User: A phenylalanine on a helix marks this site on the ribonuclease P protein component of a Flavobacteriales bacterium. How does my nanobody meet it?

Target: MFSFHKQERLNNKKRINKLFRSGKFFSQEPFQIYWLETKQEKNIIELLVSVPKKNIKFAVNRNIIKRMVKEAYRLNKKALQEQVNREKKSFSVAIIYMNNKIPSYLYVEKKIKLILERFTTII

Starting nanobody: QVQLVETGGGLVQTGGSLRLSCKASGRNFIVIFMGWFRQAPGKERDFVAKIIEILDLTTYADSVKGRFTISRDNASNMVYLLMNNLKPEDTAVYYCAARVVRPIKGGEDVAEPYWGQGTQVTVSS

A model of the two together, with the target as the first chain:
Amino acid sequence: MFSFHKQERLNNKKRINKLFRSGKFFSQEPFQIYWLETKQEKNIIELLVSVPKKNIKFAVNRNIIKRMVKEAYRLNKKALQEQVNREKKSFSVAIIYMNNKIPSYLYVEKKIKLILERFTTII
Amino acid sequence: QVQLVETGGGLVQTGGSLRLSCKASGRNFIVIFMGWFRQAPGKERDFVAKIIEILDLTTYADSVKGRFTISRDNASNMVYLLMNNLKPEDTAVYYCAARVVRPIKGGEDVAEPYWGQGTQVTVSS
Repeated sequence: MFSFHKQERLNNKKRINKLFRSGKFFSQEPFQIYWLETKQEKNIIELLVSVPKKNIKFAVNRNIIKRMVKEAYRLNKKALQEQVNREKKSFSVAIIYMNNKIPSYLYVEKKIKLILERFTTII
Repeated sequence: QVQLVETGGGLVQTGGSLRLSCKASGRNFIVIFMGWFRQAPGKERDFVAKIIEILDLTTYADSVKGRFTISRDNASNMVYLLMNNLKPEDTAVYYCAARVVRPIKGGEDVAEPYWGQGTQVTVSS
């Protein structure tokens, strides 16, 4: 089942602040990934997708990129979510788009797959 | 190495204003956040305000909310703290702090906080 529920969205200000204060980092061009193991009752990954204004000036274009990233995540998260469930862990994750051009969906999905594979090996 | 340099401290009367500035300098780093902490004599270093640069997200200590404003210059590595309606209890050494990531090949991580030398703010009655 390919869903992306409200509970999977990282929007809690305290958890966002802790993620950037204490979280770990890796990069997979054109993305930067910040992540932190959290303590929550559910075994869940909370995801924040950010496309900074300084990189993509117009909001319509930022929203297009955010939707591409969220869709790629939704379609490819199954193995990661199953691992998180088995290991009874929770995470805050931020994926930040760092390029100044609008990418194709195929390019985004390719990179998101690599990010998720790498994440499964480091957690 | 990243260096942080604070300016703008000084002596001011109760009710007055000051604007602190901090410049982060160095090569090959990405700023995660920049912020301000303060230490009054005989006390621990307390959080004042910070900005998570890539999100433009600001956070303030309750004691300064509504009086202090943190901002940044989009074109530079500068962060500012505008302090209005200053009170004697705001007297402290103010430190700029930054958490950075240095991207290297295959490299991540360990963004340790960097600290400036501090700038004295004294609020007189």

Model: The target's Phe20 lies against binder Ile32 in CDR1 and Ile52, Ile54 and Leu55 in CDR2, while CDR3 reaches target Arg21, Phe25 and Arg118. Numbering is sequential along each chain, not by an antibody scheme. All structures and binding effects here are computed, not measured.

User: Take that as the reference, replaced whenever a trial improves on it. Would you expect Ile30→Val + Leu57→Tyr to loosen its hold?

Model: Yes, the predicted hold loosens. Binder Ile30 only grazes target Gln32, and Leu57 skims target Lys13, Ile16 and Asn17. The variant cannot be placed reliably. Tyrosine may be too bulky beside that helix, but either mutation could be responsible.

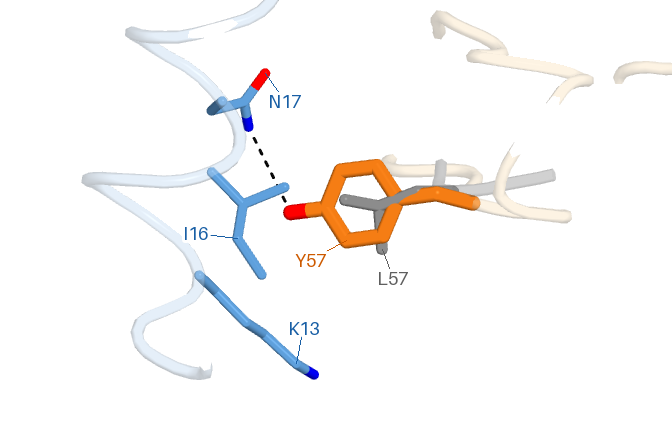
Leu57→Tyr beside target Lys13, Ile16 and Asn17, with the old side chain gray, the new one orange and target residues blue. These views use one predicted model apiece and draw its polar contacts as dashes; some don't hold up in repeat predictions, and the text doesn't count them.

User: With Leu57→Tyr + Arg99→Trp, would you call the binder stronger or weaker?

Model: Weaker, by prediction. In CDR3, Arg99 hydrogen-bonds to the backbone of target Phe20, Arg21 and Gly23. Tryptophan cannot reproduce arginine's spread of hydrogen-bond donors, a plausible cost, though the pose is uncertain and the tyrosine is present again.

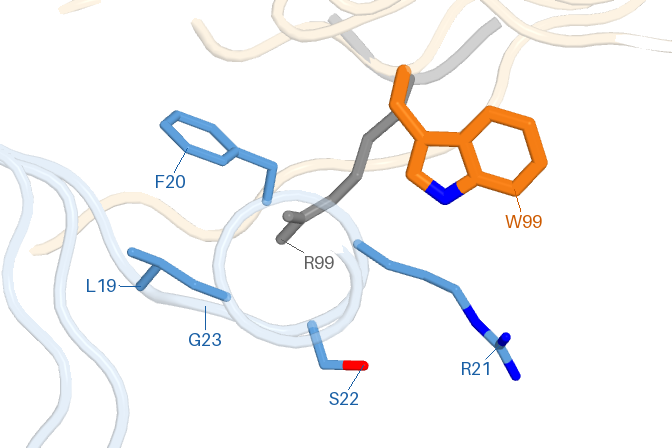
Arg99→Trp beside the target stretch from Leu19 to Gly23.

User: Does Glu108→Tyr raise, lower or preserve binding?

Model: It preserves predicted binding, so the reference stays. CDR3's Glu108 rests on target Phe25 and forms a salt bridge with Arg118. In a shifted pose, tyrosine instead makes a backbone hydrogen bond with target Ser27 and lies against Pro30, Phe31 and Met98. Contacts change in the other loops too, and gains seem to offset losses.

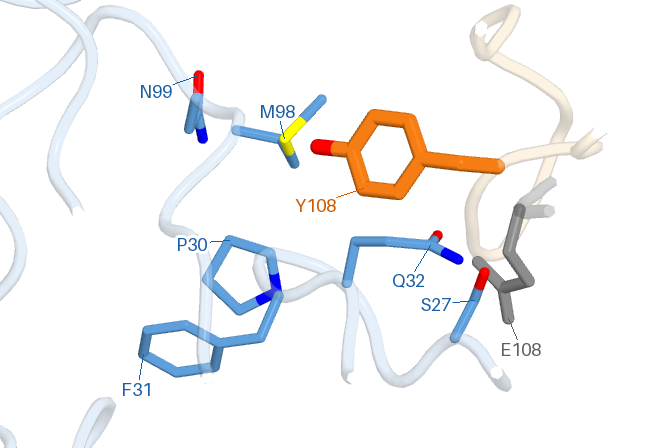
Glu108→Tyr near target Ser27, Pro30, Phe31 and Met98, with the old binder laid onto the new pose.

User: How would Arg99→Ile change engagement with the target?

Model: It weakens modelled engagement, leaving no dependable pose. Isoleucine's side chain cannot donate hydrogen bonds to the target backbone around Phe20. This lone mutation shows that binder Arg99 matters, probably through those bonds.

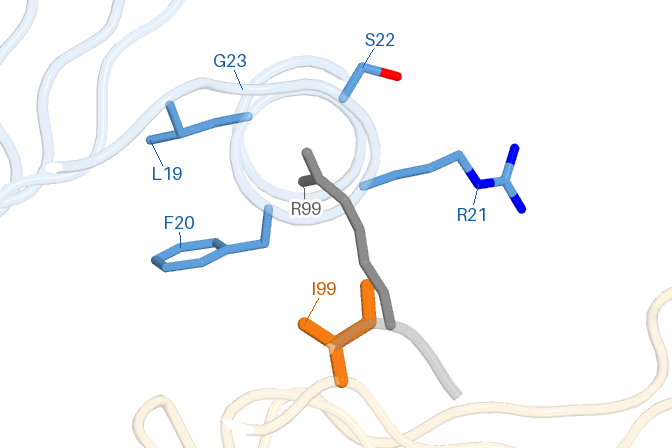
Arg99→Ile beside target Phe20, Arg21 and Gly23.

User: Does Leu55→Ile + Arg99→Phe make a better binder?

Model: No, a worse one is predicted. Binder Leu55 sits against target Phe20 and Leu48, and where isoleucine would settle is unclear. Phenylalanine cannot supply Arg99's hydrogen bonds, which could explain the decline whatever happens at position 55.

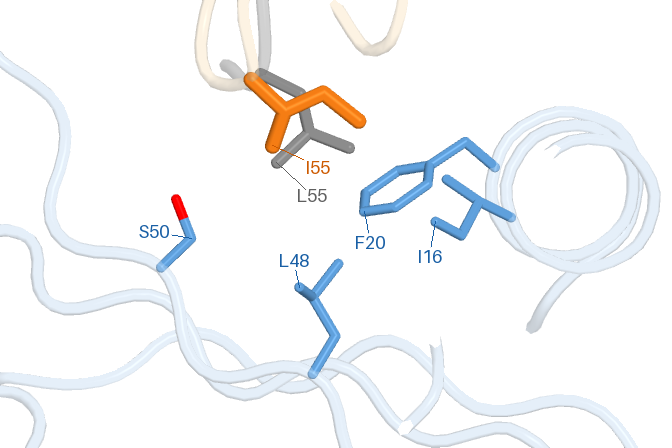
Leu55→Ile near target Ile16, Phe20, Leu48 and Ser50, with the variant laid onto the earlier pose.

User: Evaluate Thr58→Trp: better, worse or equivalent?

Model: Equivalent, as computed, and it is not kept. CDR2's Thr58 has a backbone hydrogen bond with target Lys13. Such a bond might survive a side-chain swap, but the variant's placement is too uncertain to tell.

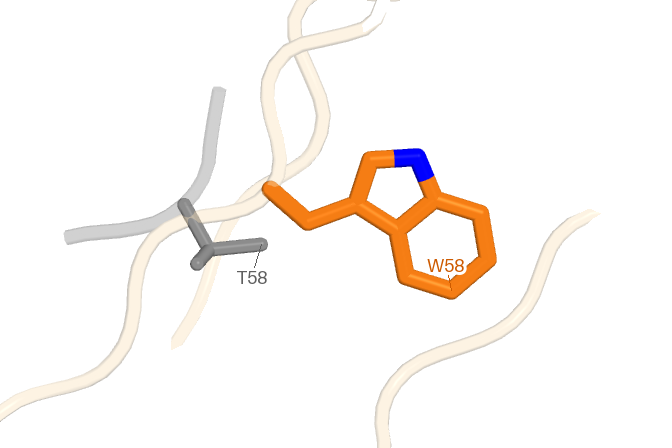
Thr58→Trp, with no target residue close enough to draw.

User: Would you expect Ile32→Val + Pro113→Glu to loosen the hold?

Model: No, the predicted hold tightens, and this becomes the reference. Valine keeps Ile32's contacts with target Phe20 and Tyr34. In CDR3, Pro113 has no steady partner, whereas glutamate forms a salt bridge with target Arg21. Binder Ile54 also gains a backbone hydrogen bond with target Ser50, and binder Asp109 a hydrogen bond to Gln32. The charge pairing is an attractive explanation, but neither mutation is tested alone.

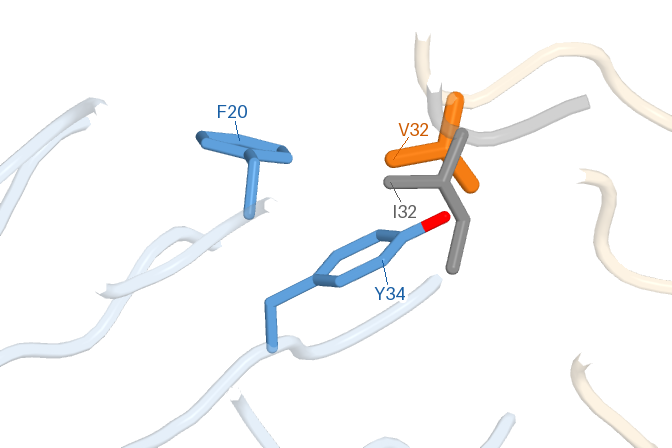
Ile32→Val beside target Phe20 and Tyr34.

User: If Phe33→Trp + Asp109→Leu were made, would the binder be stronger or weaker?

Model: Far weaker in the prediction, with no trustworthy pose. CDR1's Phe33 leans on target Arg21, while CDR3's Asp109 touches target Phe25 and hydrogen-bonds to Ser27 and Gln32. Leucine lacks the oxygens for those bonds, and tryptophan adds bulk; either might contribute.

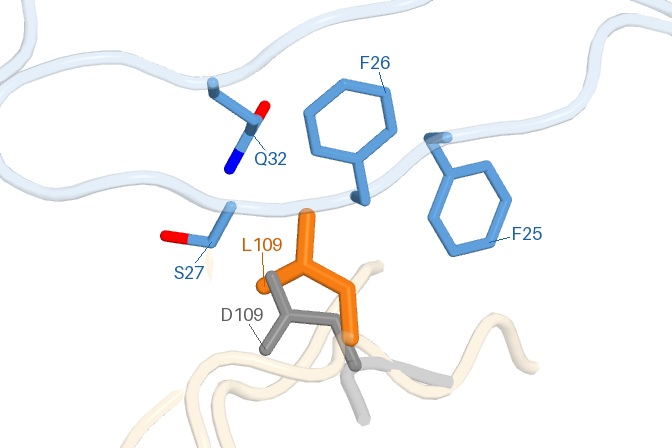
Asp109→Leu near target Phe25, Ser27 and Gln32.

User: Does Thr58→Ile + Asp109→Glu raise, lower or preserve binding?

Model: It lowers expected binding. Glutamate keeps the charge but is longer, so it may fit poorly against target Ser27 and Gln32. Without a reliable structure, a disturbance between binder position 58 and target Lys13 also remains possible.

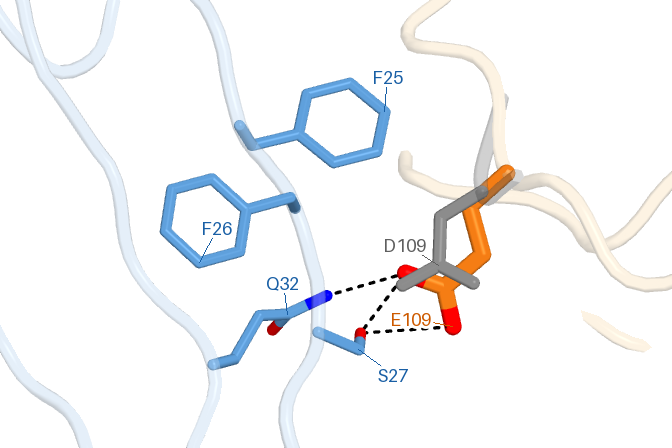
Asp109→Glu near target Phe25, Ser27 and Gln32.

User: How would Leu55→Val change engagement?

Model: It strengthens predicted engagement and is carried forward. Valine still meets target Phe20 and Leu48. Elsewhere, binder Arg99 settles against target Arg21 but loses its bond to Gly23, binder Glu108 pairs with target Lys24, and binder Asp109 loses its hydrogen bonds. A smaller hydrophobic side chain may seat CDR2 more comfortably, although these mixed changes give no clear explanation.

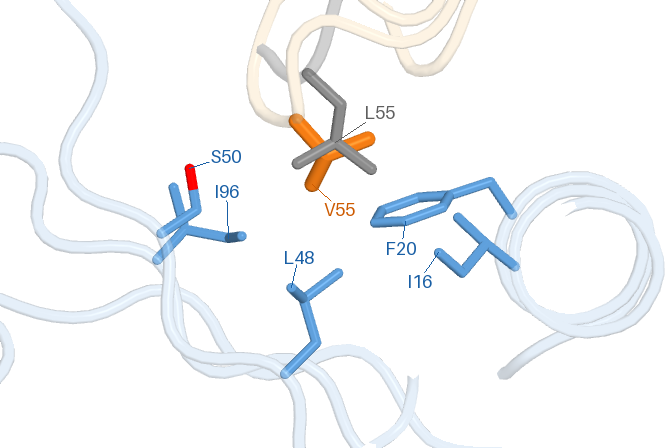
Leu55→Val among target Ile16, Phe20, Leu48, Ser50 and Ile96.

User: Does Ile30→Asn + Ala111→Leu make a better binder?

Model: Yes, by prediction, and both enter the reference. CDR1's position 30 moves from target Phe25 to Met98. In CDR3, Ala111 has no lasting contact, but leucine reaches target Phe25 and Tyr34, plausibly covering more aromatic surface. Binder Val101 now touches target Gln32, Asp109 regains target Ser27, and Glu108 returns from target Lys24 to Arg118, while Arg99 stops leaning on target Arg21. The credit cannot be divided between the mutations.

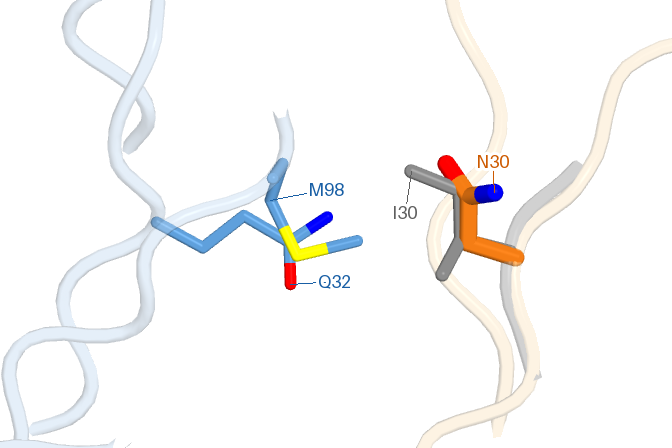
Ile30→Asn near target Gln32 and Met98, with the old binder laid onto the new pose.

User: Evaluate Phe33→Trp + Ile54→Leu: better, worse or equivalent?

Model: Equivalent as modelled, so the reference stands. Binder Phe33 now only brushes target Phe20 and Arg21; tryptophan rests on Phe20 and hydrogen-bonds to its backbone. Leucine at 54 trades target Phe20 and Pro52 for Met98, and binder Lys50 comes near the like-charged target Arg21. Tolerance of tryptophan here points toward Asp109→Leu in the earlier large loss, though the reference differs.

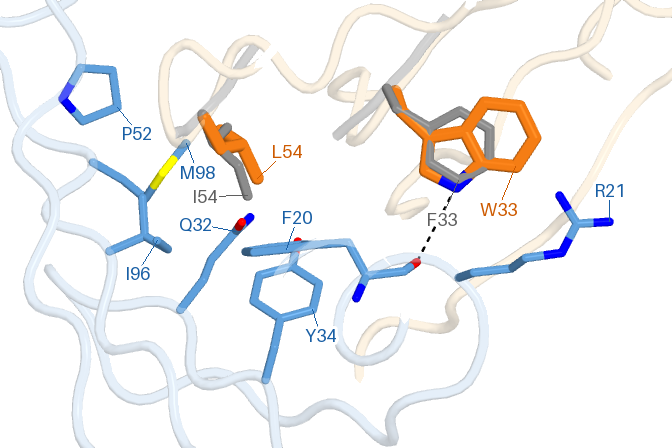
Ile54→Leu + Phe33→Trp among target Phe20, Arg21, Tyr34, Pro52 and Met98.

User: Would you expect Val101→Met + Asp109→Asn to loosen the hold?

Model: Yes, the computed hold loosens. In CDR3, methionine keeps Val101's contacts with target Phe25 and Gln32 and adds Tyr34. Asparagine still touches target Phe25 and hydrogen-bonds to Ser27, though it no longer nestles against that serine. The contacts hardly explain the loss; added bulk or the missing charge might.

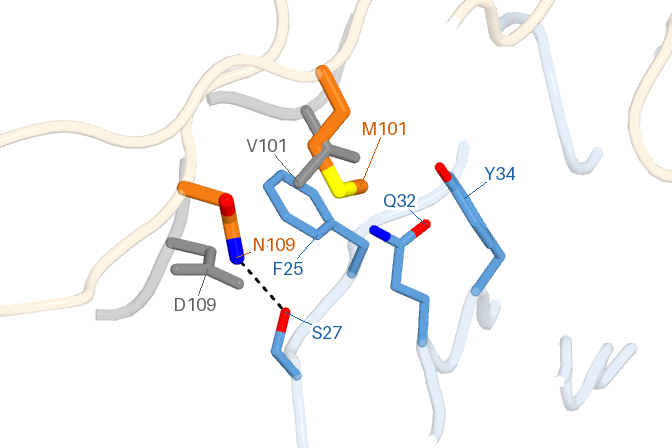
Val101→Met + Asp109→Asn near target Phe25, Ser27, Gln32 and Tyr34.

User: With Ile54→Leu alone, is the binder stronger or weaker?

Model: Neither; predicted binding is comparable, and isoleucine stays. Leucine again exchanges target Phe20 and Pro52 for Met98, keeping Tyr34, Ile96 and the backbone hydrogen bond with Ser50. Binder Val101 loses target Gln32. This hydrophobic patch seems to accept either isomer.

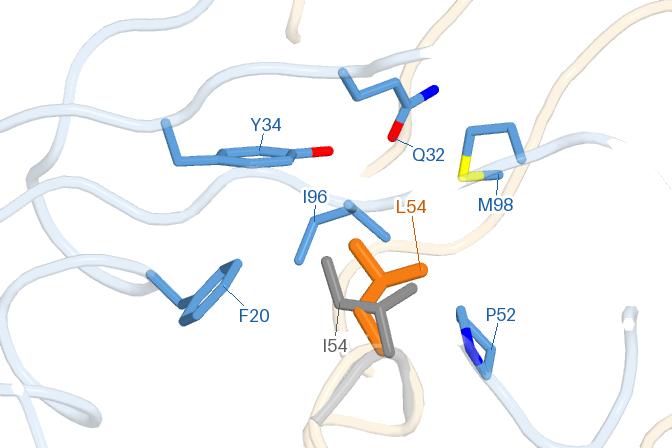
Ile54→Leu among target Phe20, Tyr34, Pro52, Ile96 and Met98.

User: Does Val101→Ala raise, lower or preserve binding?

Model: It lowers predicted binding. Alanine still touches target Phe25 but no longer reaches Gln32. Binder Lys50 approaches target Arg21, a possible repulsion, while binder Glu53 gains a salt bridge with target Lys54. Valine's branches probably fill space that alanine leaves empty.

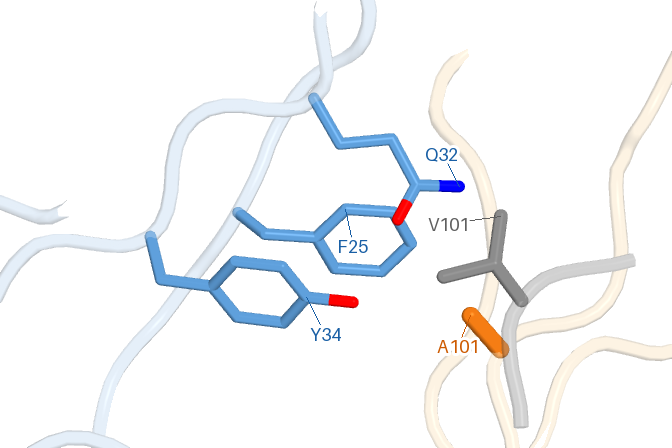
Val101→Ala near target Phe25, Gln32 and Tyr34.

User: How would Glu112→Ser change engagement?

Model: Modelled engagement is essentially unchanged, and the mutation is not kept. Neither residue makes steady contact with the target from this CDR3 position, which likely explains why the charge is dispensable.

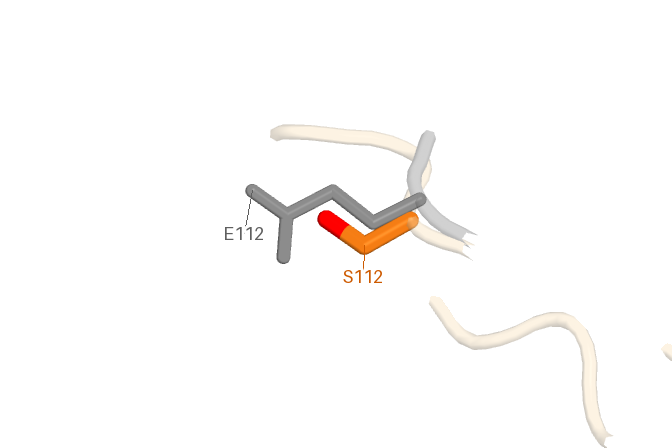
Glu112→Ser, with no target residue near enough to show.

User: Does Asn30→Ser + Arg99→Thr make a better binder?

Model: No, a far worse one is predicted, with no credible pose. Binder Asn30 touches target Met98, and Arg99 bonds to the backbone of target Phe20 and Arg21. Threonine is polar but probably too short to substitute. That fits the other Arg99 replacements, although serine may add to the loss.

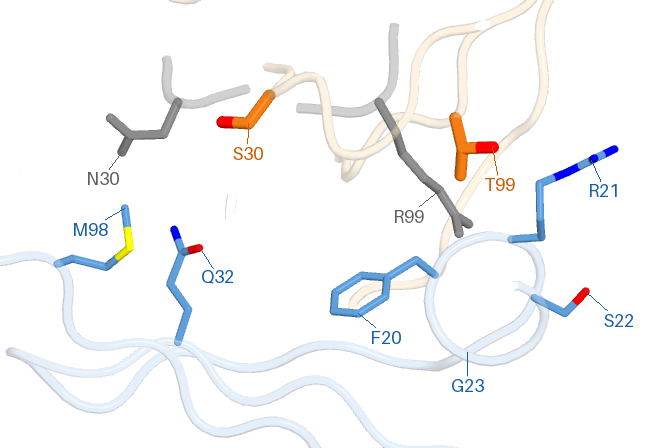
Arg99→Thr + Asn30→Ser near target Phe20, Arg21, Gln32 and Met98.

User: Which design is best overall?

Model: The one carrying Ile30→Asn + Ile32→Val + Leu55→Val + Ala111→Leu + Pro113→Glu. It is predicted to bind far better than the start, with a confidently modelled interface.

Final nanobody: QVQLVETGGGLVQTGGSLRLSCKASGRNFNVVFMGWFRQAPGKERDFVAKIIEIVDLTTYADSVKGRFTISRDNASNMVYLLMNNLKPEDTAVYYCAARVVRPIKGGEDVLEEYWGQGTQVTVSS

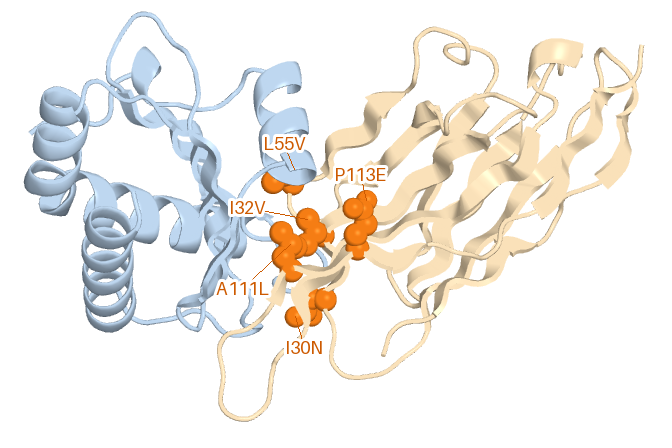
The whole final complex, with the target pale blue, the binder pale orange and side chains that differ from the start as orange spheres.

User: What does this target want from a binder?

Model: The predictions favor compact hydrophobic side chains around target Phe20, Tyr34, Leu48 and Ile96, supplied by binder Val32, Ile52, Ile54 and Val55. Valine outperforms leucine at 55, while 54 accepts isoleucine or leucine. Binder Val101 and Leu111 cover target Phe25, and Asn30 meets target Met98.

Among polar contacts, they favor binder Arg99 reaching the target backbone at Phe20 and Arg21, and probably Asp109 beside target Ser27. Binder Glu113 and Glu108 pair with target Arg21 and Arg118 respectively, though tyrosine does about as well at 108. Support for the choices at 30, 32, 109, 111 and 113 comes only from paired mutations.

The predictions argue against replacing binder Arg99 or shrinking Val101 to alanine and, less certainly, against changing Asp109 or placing tyrosine at 57.